Edits to a minibinder against a bacterial DUF433 domain-containing protein

The target is a DUF433 domain-containing protein from bacteria.

Target sequence: MRIQIPATVDLAKYIETSMFGDRPHIRGRRVPVATIVHSACSQQWGVSELAYQFSLSEAEVLAALLYYEEHKGDIEAQEMVYQAELDRMNGLYGKD

Starting binder sequence: MSLKEIKKRLRIFAKSLVKLVLEGKMRAAEAIDSIIKTVKIAYKGESEKEIEKLIDYAEDNFDRMLIENPNQ

The predicted pose of the binder on its target:
Amino acid sequence: MRIQIPATVDLAKYIETSMFGDRPHIRGRRVPVATIVHSACSQQWGVSELAYQFSLSEAEVLAALLYYEEHKGDIEAQEMVYQAELDRMNGLYGKD
Amino acid sequence: MSLKEIKKRLRIFAKSLVKLVLEGKMRAAEAIDSIIKTVKIAYKGESEKEIEKLIDYAEDNFDRMLIENPNQ
Repeated sequence: MRIQIPATVDLAKYIETSMFGDRPHIRGRRVPVATIVHSACSQQWGVSELAYQFSLSEAEVLAALLYYEEHKGDIEAQEMVYQAELDRMNGLYGKD
Repeated sequence: MSLKEIKKRLRIFAKSLVKLVLEGKMRAAEAIDSIIKTVKIAYKGESEKEIEKLIDYAEDNFDRMLIENPNQ
């Protein structure tokens, strides 16, 4: 069976930036696009595994992957800033 | 309990959940739900805004640890 993406995909239907300091994420979920992409790479998770792991539809997963490809540079730059802030917070509150 | 100690405990909790996910004993979505529920119960005396900040912090650490510790 072949997975089909609609001929026109309205990414705003699936992706928003309103909840996590303007990081793109699945609409209504606590799952950033960067987390989906980076965990797919690090864990070698495919579309079906991502959908299972994050409790998403495959349409939502595919939308996140497409969004990343369209905004890759901006997302990776934003992730560097976000990771530096997390480093700062972890240093302020101590590390294990 | 100080905010410093609370956040340390949340990092430890997030790390334990990553281990369960990588062992196939829990889905990532279930781990995130556990973070949300646990923070709300353990710190229910805090404001909703502070609880949300603690959830964000714990989830941010969970996501980083998941990405940084490939199982395959």

Nothing here is measured in a laboratory: the structures are computed, and each effect is judged from a prediction of the interface.

Candidate 1 changes the binder's first helix, K to R at position 8 and R to D at position 11, and is a far poorer predicted binder than the starting design. Originally, K8 grazes target D96, while R11 hydrogen-bonds to the backbone of target G94 and rests against K95. The edited binder has no reliable placement. Reversing the charge near target D96 may be responsible, but the edits are not separated. The starting design remains the incumbent.

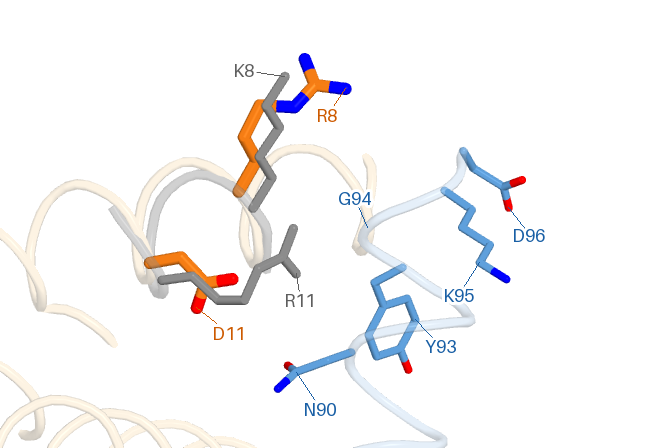
K to R at position 8 and R to D at position 11 near target G94, K95 and D96, with old side chains gray, new ones orange and target residues blue. In every panel, a dashed line is a polar contact in that particular model; some don't hold up in repeat predictions, and the text doesn't count them.

Candidate 2, with N to G at position 61 and L to G at position 66, is a much poorer predicted binder. In the incumbent's third helix, N61 hydrogen-bonds to target N90, and L66 lies against target S39, Q43 and W45. Glycine removes both side chains and tends to loosen helices. Either effect could explain why no convincing complex emerges.

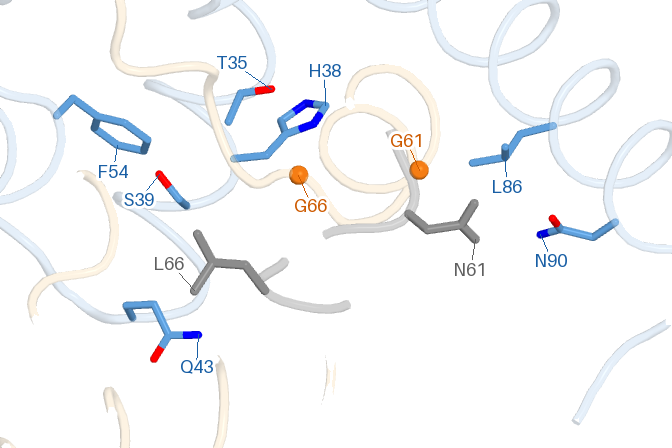
N to G at position 61 and L to G at position 66, overlaid on the incumbent's pose, near target S39, Q43 and N90.

Candidate 3 pairs A to F at position 28 with N to A at position 61, and is also a far poorer predicted binder. A28, in the second helix, sits against target Q53 and F54, its backbone hydrogen-bonded to Q53. The candidate's placement is uncertain. A phenyl ring may crowd this close approach, though alanine at 61 also gives up the bond to target N90.

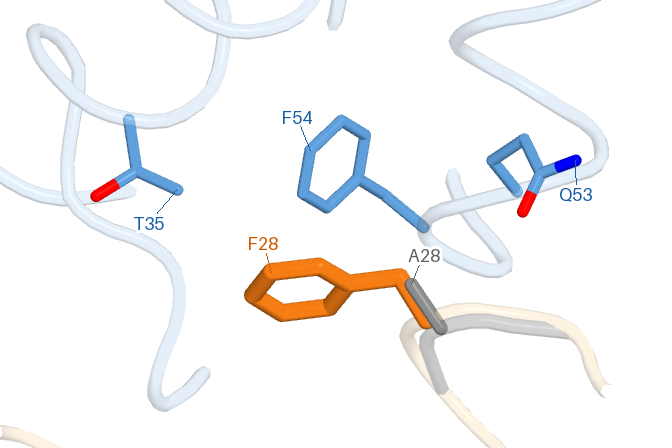
A to F at position 28, beside target T35, Q53 and F54.

Candidate 4 carries only R to Q at position 27, which makes a much poorer predicted binder. R27, in the loop before the second helix, lies along target Y52 and Q53 and hydrogen-bonds to the Y52 backbone. With the shorter, neutral glutamine, no dependable binding mode is found, suggesting that arginine's reach or charge matters.

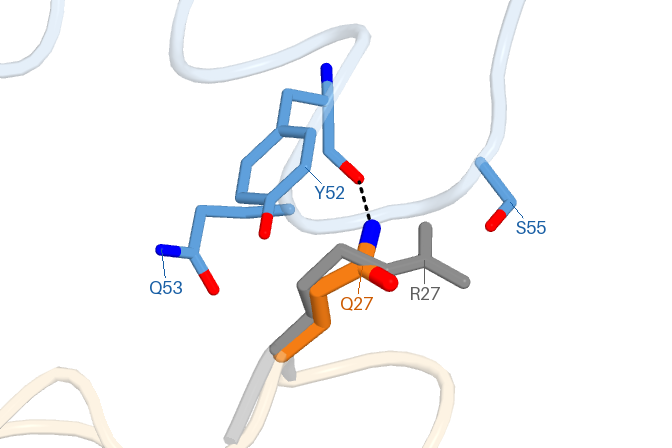
R to Q at position 27, beside target Y52, Q53 and S55.

Candidate 5, R to D at position 27, is likewise a far poorer predicted binder. Aspartate is short and ordinarily cannot donate a hydrogen bond to a backbone carbonyl, so it is unlikely to replace arginine at target Y52. The binder has no settled position.

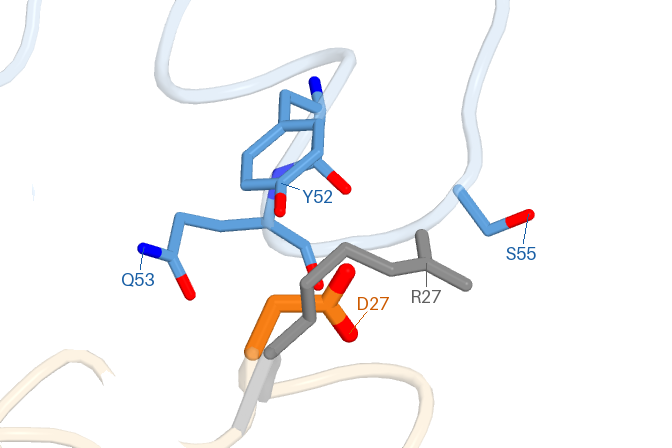
R to D at position 27, overlaid on the incumbent's pose, near target Y52, Q53 and S55.

In candidate 6, R to Y at position 27 gives a much poorer predicted binder. Tyrosine offers bulk and a hydrogen-bond donor, yet the complex is again uncertain. Size alone apparently cannot replace a flexible, positively charged side chain along target Y52 and Q53.

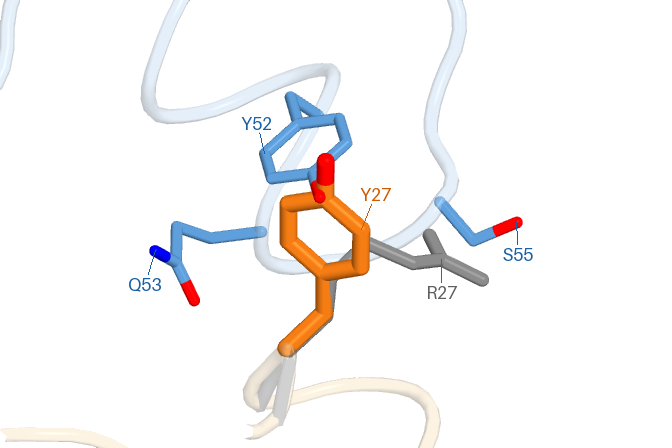
R to Y at position 27, overlaid on the incumbent's pose, near target Y52, Q53 and S55.

Candidate 7 combines R to Y at position 11 with K to R at position 40, and is a better predicted binder. Y11 trades arginine's contacts with target G94 and K95 for packing against N90, where a broad ring may fit well. Position 40, in the second helix, makes no persistent target contact with either residue. Y11 is thus the likelier contributor, although it is not isolated. Both edits enter the incumbent.

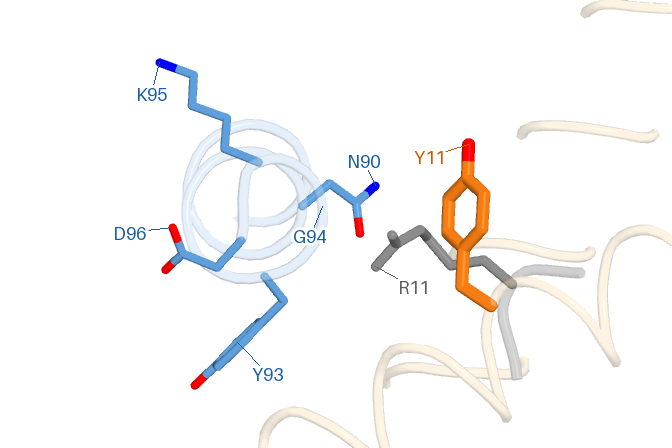
R to Y at position 11, near target N90, Y93, G94 and K95.

Candidate 8, with Y to R at position 11 and R to K at position 64, is a poorer predicted binder. The restored R11 only brushes target N90, Y93 and G94. In the third helix, K64 keeps the salt bridge to target D87 and the packing against L86, but lacks arginine's hydrogen bonds to Q83. Lysine preserves charge with less hydrogen-bonding capacity, so either edit could contribute.

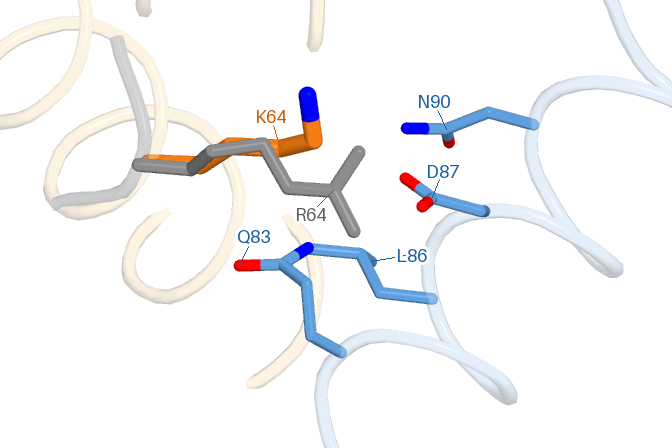
R to K at position 64, near target Q83, L86 and D87.

Candidate 9 introduces A to L at position 29, in the second helix, and is a far poorer predicted binder. Leucine retains the backbone hydrogen bond to target Q53 and the packing against F54, and also touches S55. These contacts do not explain the decline. Strain from extra bulk at a close backbone approach is one possibility.

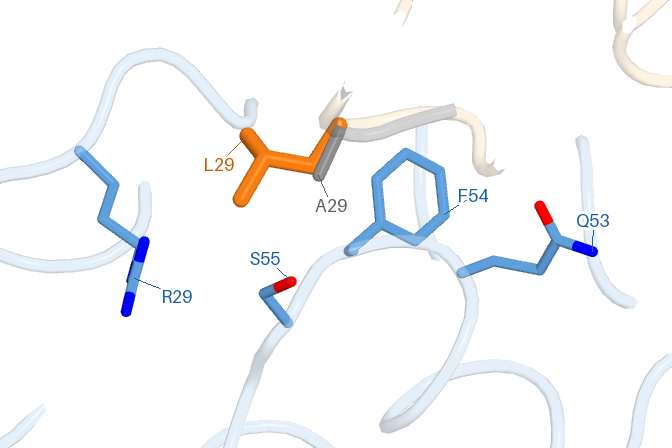
A to L at binder position 29, near target Q53, F54 and S55.

Candidate 10 makes the edits K to H at position 4 and A to D at position 28, yielding a much poorer predicted binder. In the incumbent, K4 in the first helix leans on target Y93, and A28 nestles against target Q53 and F54. The candidate cannot be placed with confidence. Burying a carboxylate beside F54 would probably be costly, but the histidine may share responsibility.

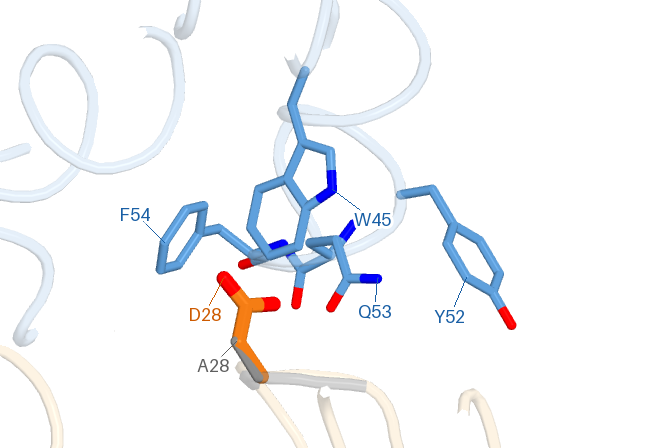
A to D at position 28, overlaid on the incumbent's pose, near target W45, Q53 and F54.

Candidate 11, L to S at position 3, is about as good a predicted binder as the incumbent. L3, near the start of the first helix, only skims target Y93, and serine makes no lasting contact. This peripheral leucine appears to contribute little, and the edit is not retained.

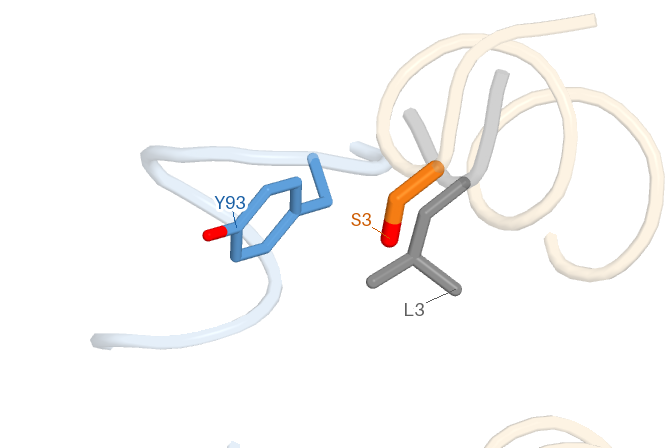
L to S at position 3, near target Y93.

Candidate 12 changes I to Q at position 55 and D to F at position 60, both in the third helix, and is a poorer predicted binder. Either residue at 55 scarcely reaches target R30. D60 forms a salt bridge with target R23 and packs against Y82 and L86, whereas F60 meets target F20, R23 and L86 without the bridge or the Y82 contact. Binder E59 also gains contact with F20. The ring may suit this partly polar site badly, although glutamine could instead disturb the binder's own packing.

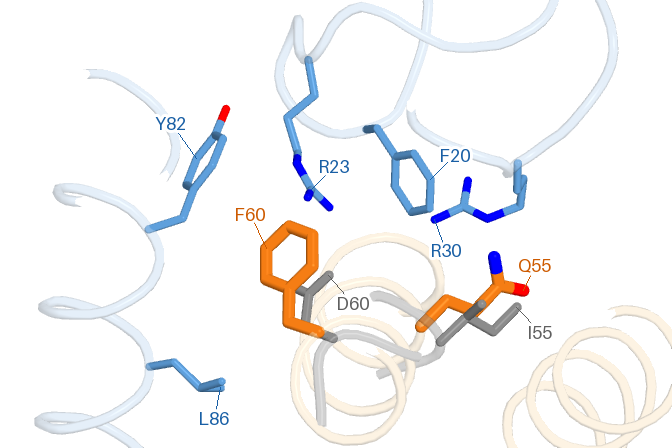
I to Q at position 55 and D to F at position 60, near target F20, R23, R30, Y82 and L86.

Candidate 13 repeats R to Q at position 27, now alongside Y11 and R40, and is a far poorer predicted binder. Where arginine engages target Y52 and Q53, glutamine again leaves the complex unresolved. The retained edits evidently do not compensate.

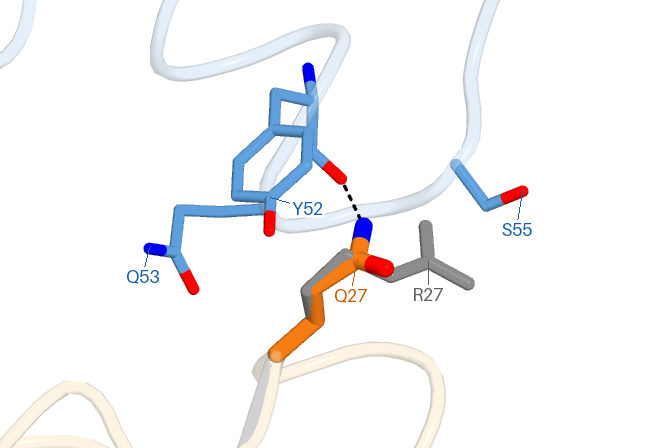
R to Q at position 27, beside target Y52, Q53 and S55.

With Y to S at position 11, candidate 14 is a much poorer predicted binder. Serine loses the packing against target N90 and makes only glancing contact with Y93, while binder N61 loses contact with target L86. Both side chains carry a hydroxyl, so tyrosine's value here probably depends on its ring and reach.

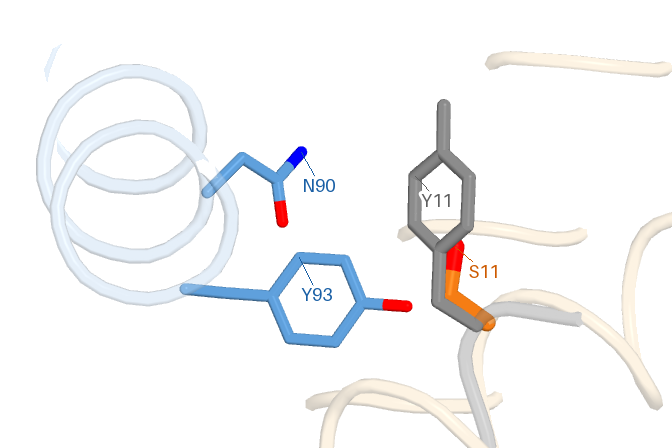
Y to S at position 11, near target N90 and Y93.

Candidate 15 has K to Y at position 7, in the first helix, and is a better predicted binder. K7 packs against target Y93, whereas Y7 spans both Y93 and M89. Neighboring binder K8 also comes to rest against target D96. An aromatic ring plausibly covers this methionine and tyrosine surface better than a flexible, charged chain. This candidate becomes the incumbent.

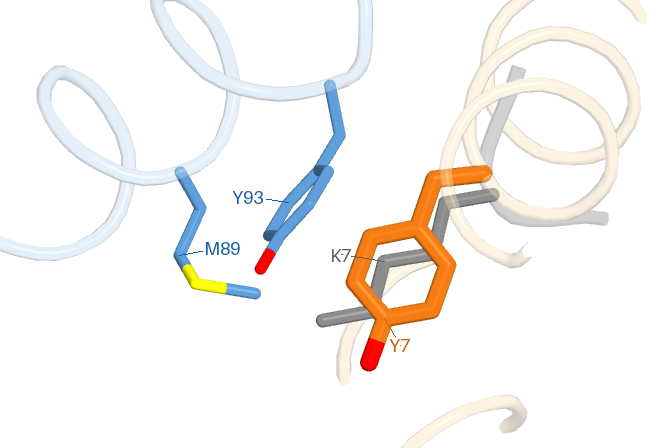
K to Y at position 7, beside target M89 and Y93.

Candidate 16, D to E at position 60, is a comparable predicted binder to the incumbent. Glutamate keeps contact with target L86 but gives up the salt bridge to R23 and the hydrogen bond and packing with Y82. Binder K8 also slips away from target D96. That these losses cost so little suggests the aspartate's polar contacts are dispensable. D60 stays.

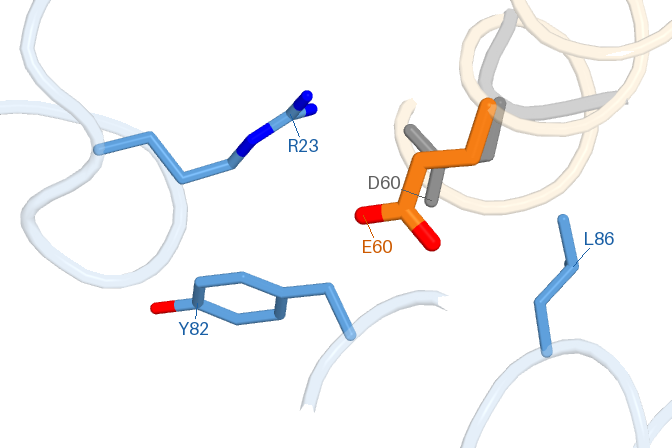
D to E at position 60, near target R23, Y82 and L86.

Candidate 17 joins Y to F at position 7 with R to Q at position 27, and is a poorer predicted binder. F7 preserves the packing against target M89 and Y93. Q27 here keeps the contacts with target Y52 and Q53, including the bond to the Y52 backbone, but lacks the hydrogen bond that R27 now makes to target S55. Glutamine can therefore occupy the site in this background. Its earlier results make it the likelier cause, though a role for the missing tyrosine hydroxyl is not excluded.

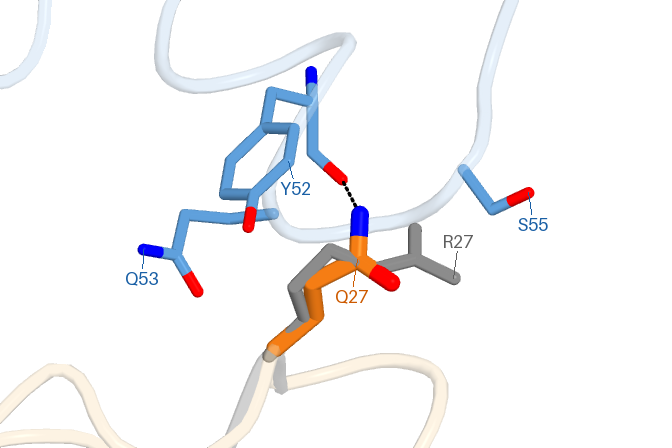
R to Q at position 27, near target Y52, Q53 and S55.

In candidate 18, A to V at position 28 produces a better predicted binder. Valine preserves the backbone hydrogen bonds to target Q53 and the packing against Q53 and F54, and additionally reaches W45. A modest nonpolar enlargement seems to fill space beside these aromatic residues, without phenylalanine's bulk or aspartate's charge. Binder R27 loses its bond to target S55, so that bond alone is unlikely to explain the preference for arginine. V28 joins the incumbent.

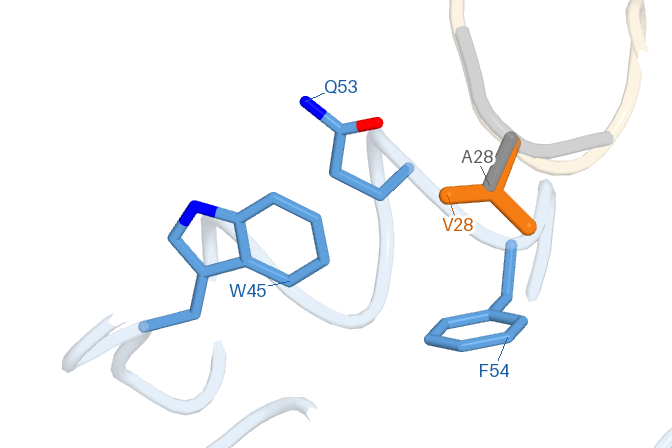
A to V at position 28, beside target W45, Q53 and F54.

Candidate 19, with D to S at position 60 and L to Q at position 66, is a better predicted binder. S60 gives up the salt bridge to target R23 but still hydrogen-bonds to Y82 and packs against Y82 and L86. Q66 keeps its backbone bond to target Q43 and exchanges leucine's packing against Q43 and W45 for side-chain hydrogen bonds to S39 and Q43, polar partners that plausibly suit an amide. Elsewhere, binder Y11, I36 and P70 gain contact with target G94, R30 and Q43 respectively, while binder D63 loses its hydrogen bond to target T35. Neither edit can be credited alone, and both are kept.

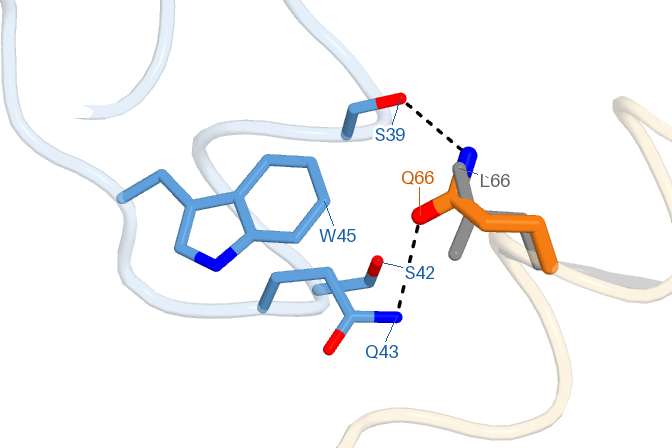
L to Q at position 66, near target S39, Q43 and W45.

Candidate 19 is the best design overall, a far better predicted binder than the starting design, with a confidently modelled interface. It carries the new residues Y7, Y11, V28, R40, S60 and Q66.

Final binder sequence: MSLKEIYKRLYIFAKSLVKLVLEGKMRVAEAIDSIIKTVRIAYKGESEKEIEKLIDYAESNFDRMQIENPNQ

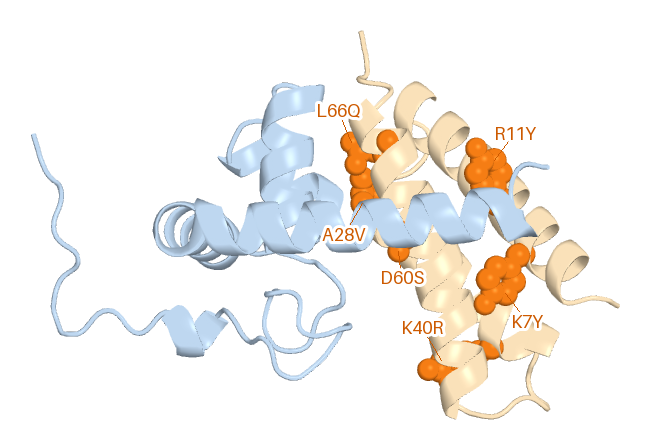
The final complex, with the target pale blue, the binder pale orange and side chains that differ from the start as orange spheres.

Against target W45 and Y52 through S55, the predictions favor a long, positively charged arginine at binder position 27, a compact nonpolar valine at 28 and a small alanine at 29, with the backbone hydrogen-bonded to Q53. They disfavor glutamine, aspartate or tyrosine at 27 and leucine at 29. Phenylalanine and aspartate at 28 also look unsuitable, though each appears only with another edit. Along target M89 through K95, the predictions favor aromatic side chains, tyrosine at binder positions 7 and 11, and disfavor shrinking 11 to serine. Position 3 tolerates a small polar residue.

On the binder's third helix, the favored design keeps Y57 and N61 against target L86 and N90, R64 against target Q83 and D87, and D56 and E59 paired with target R30, although none is tested alone. The predictions favor serine at 60 together with glutamine at 66, supplying neutral hydrogen bonds to target Y82, S39 and Q43. On the evidence of paired edits only, they caution against phenylalanine at 60, lysine at 64, and stripping the side chains from 61 and 66.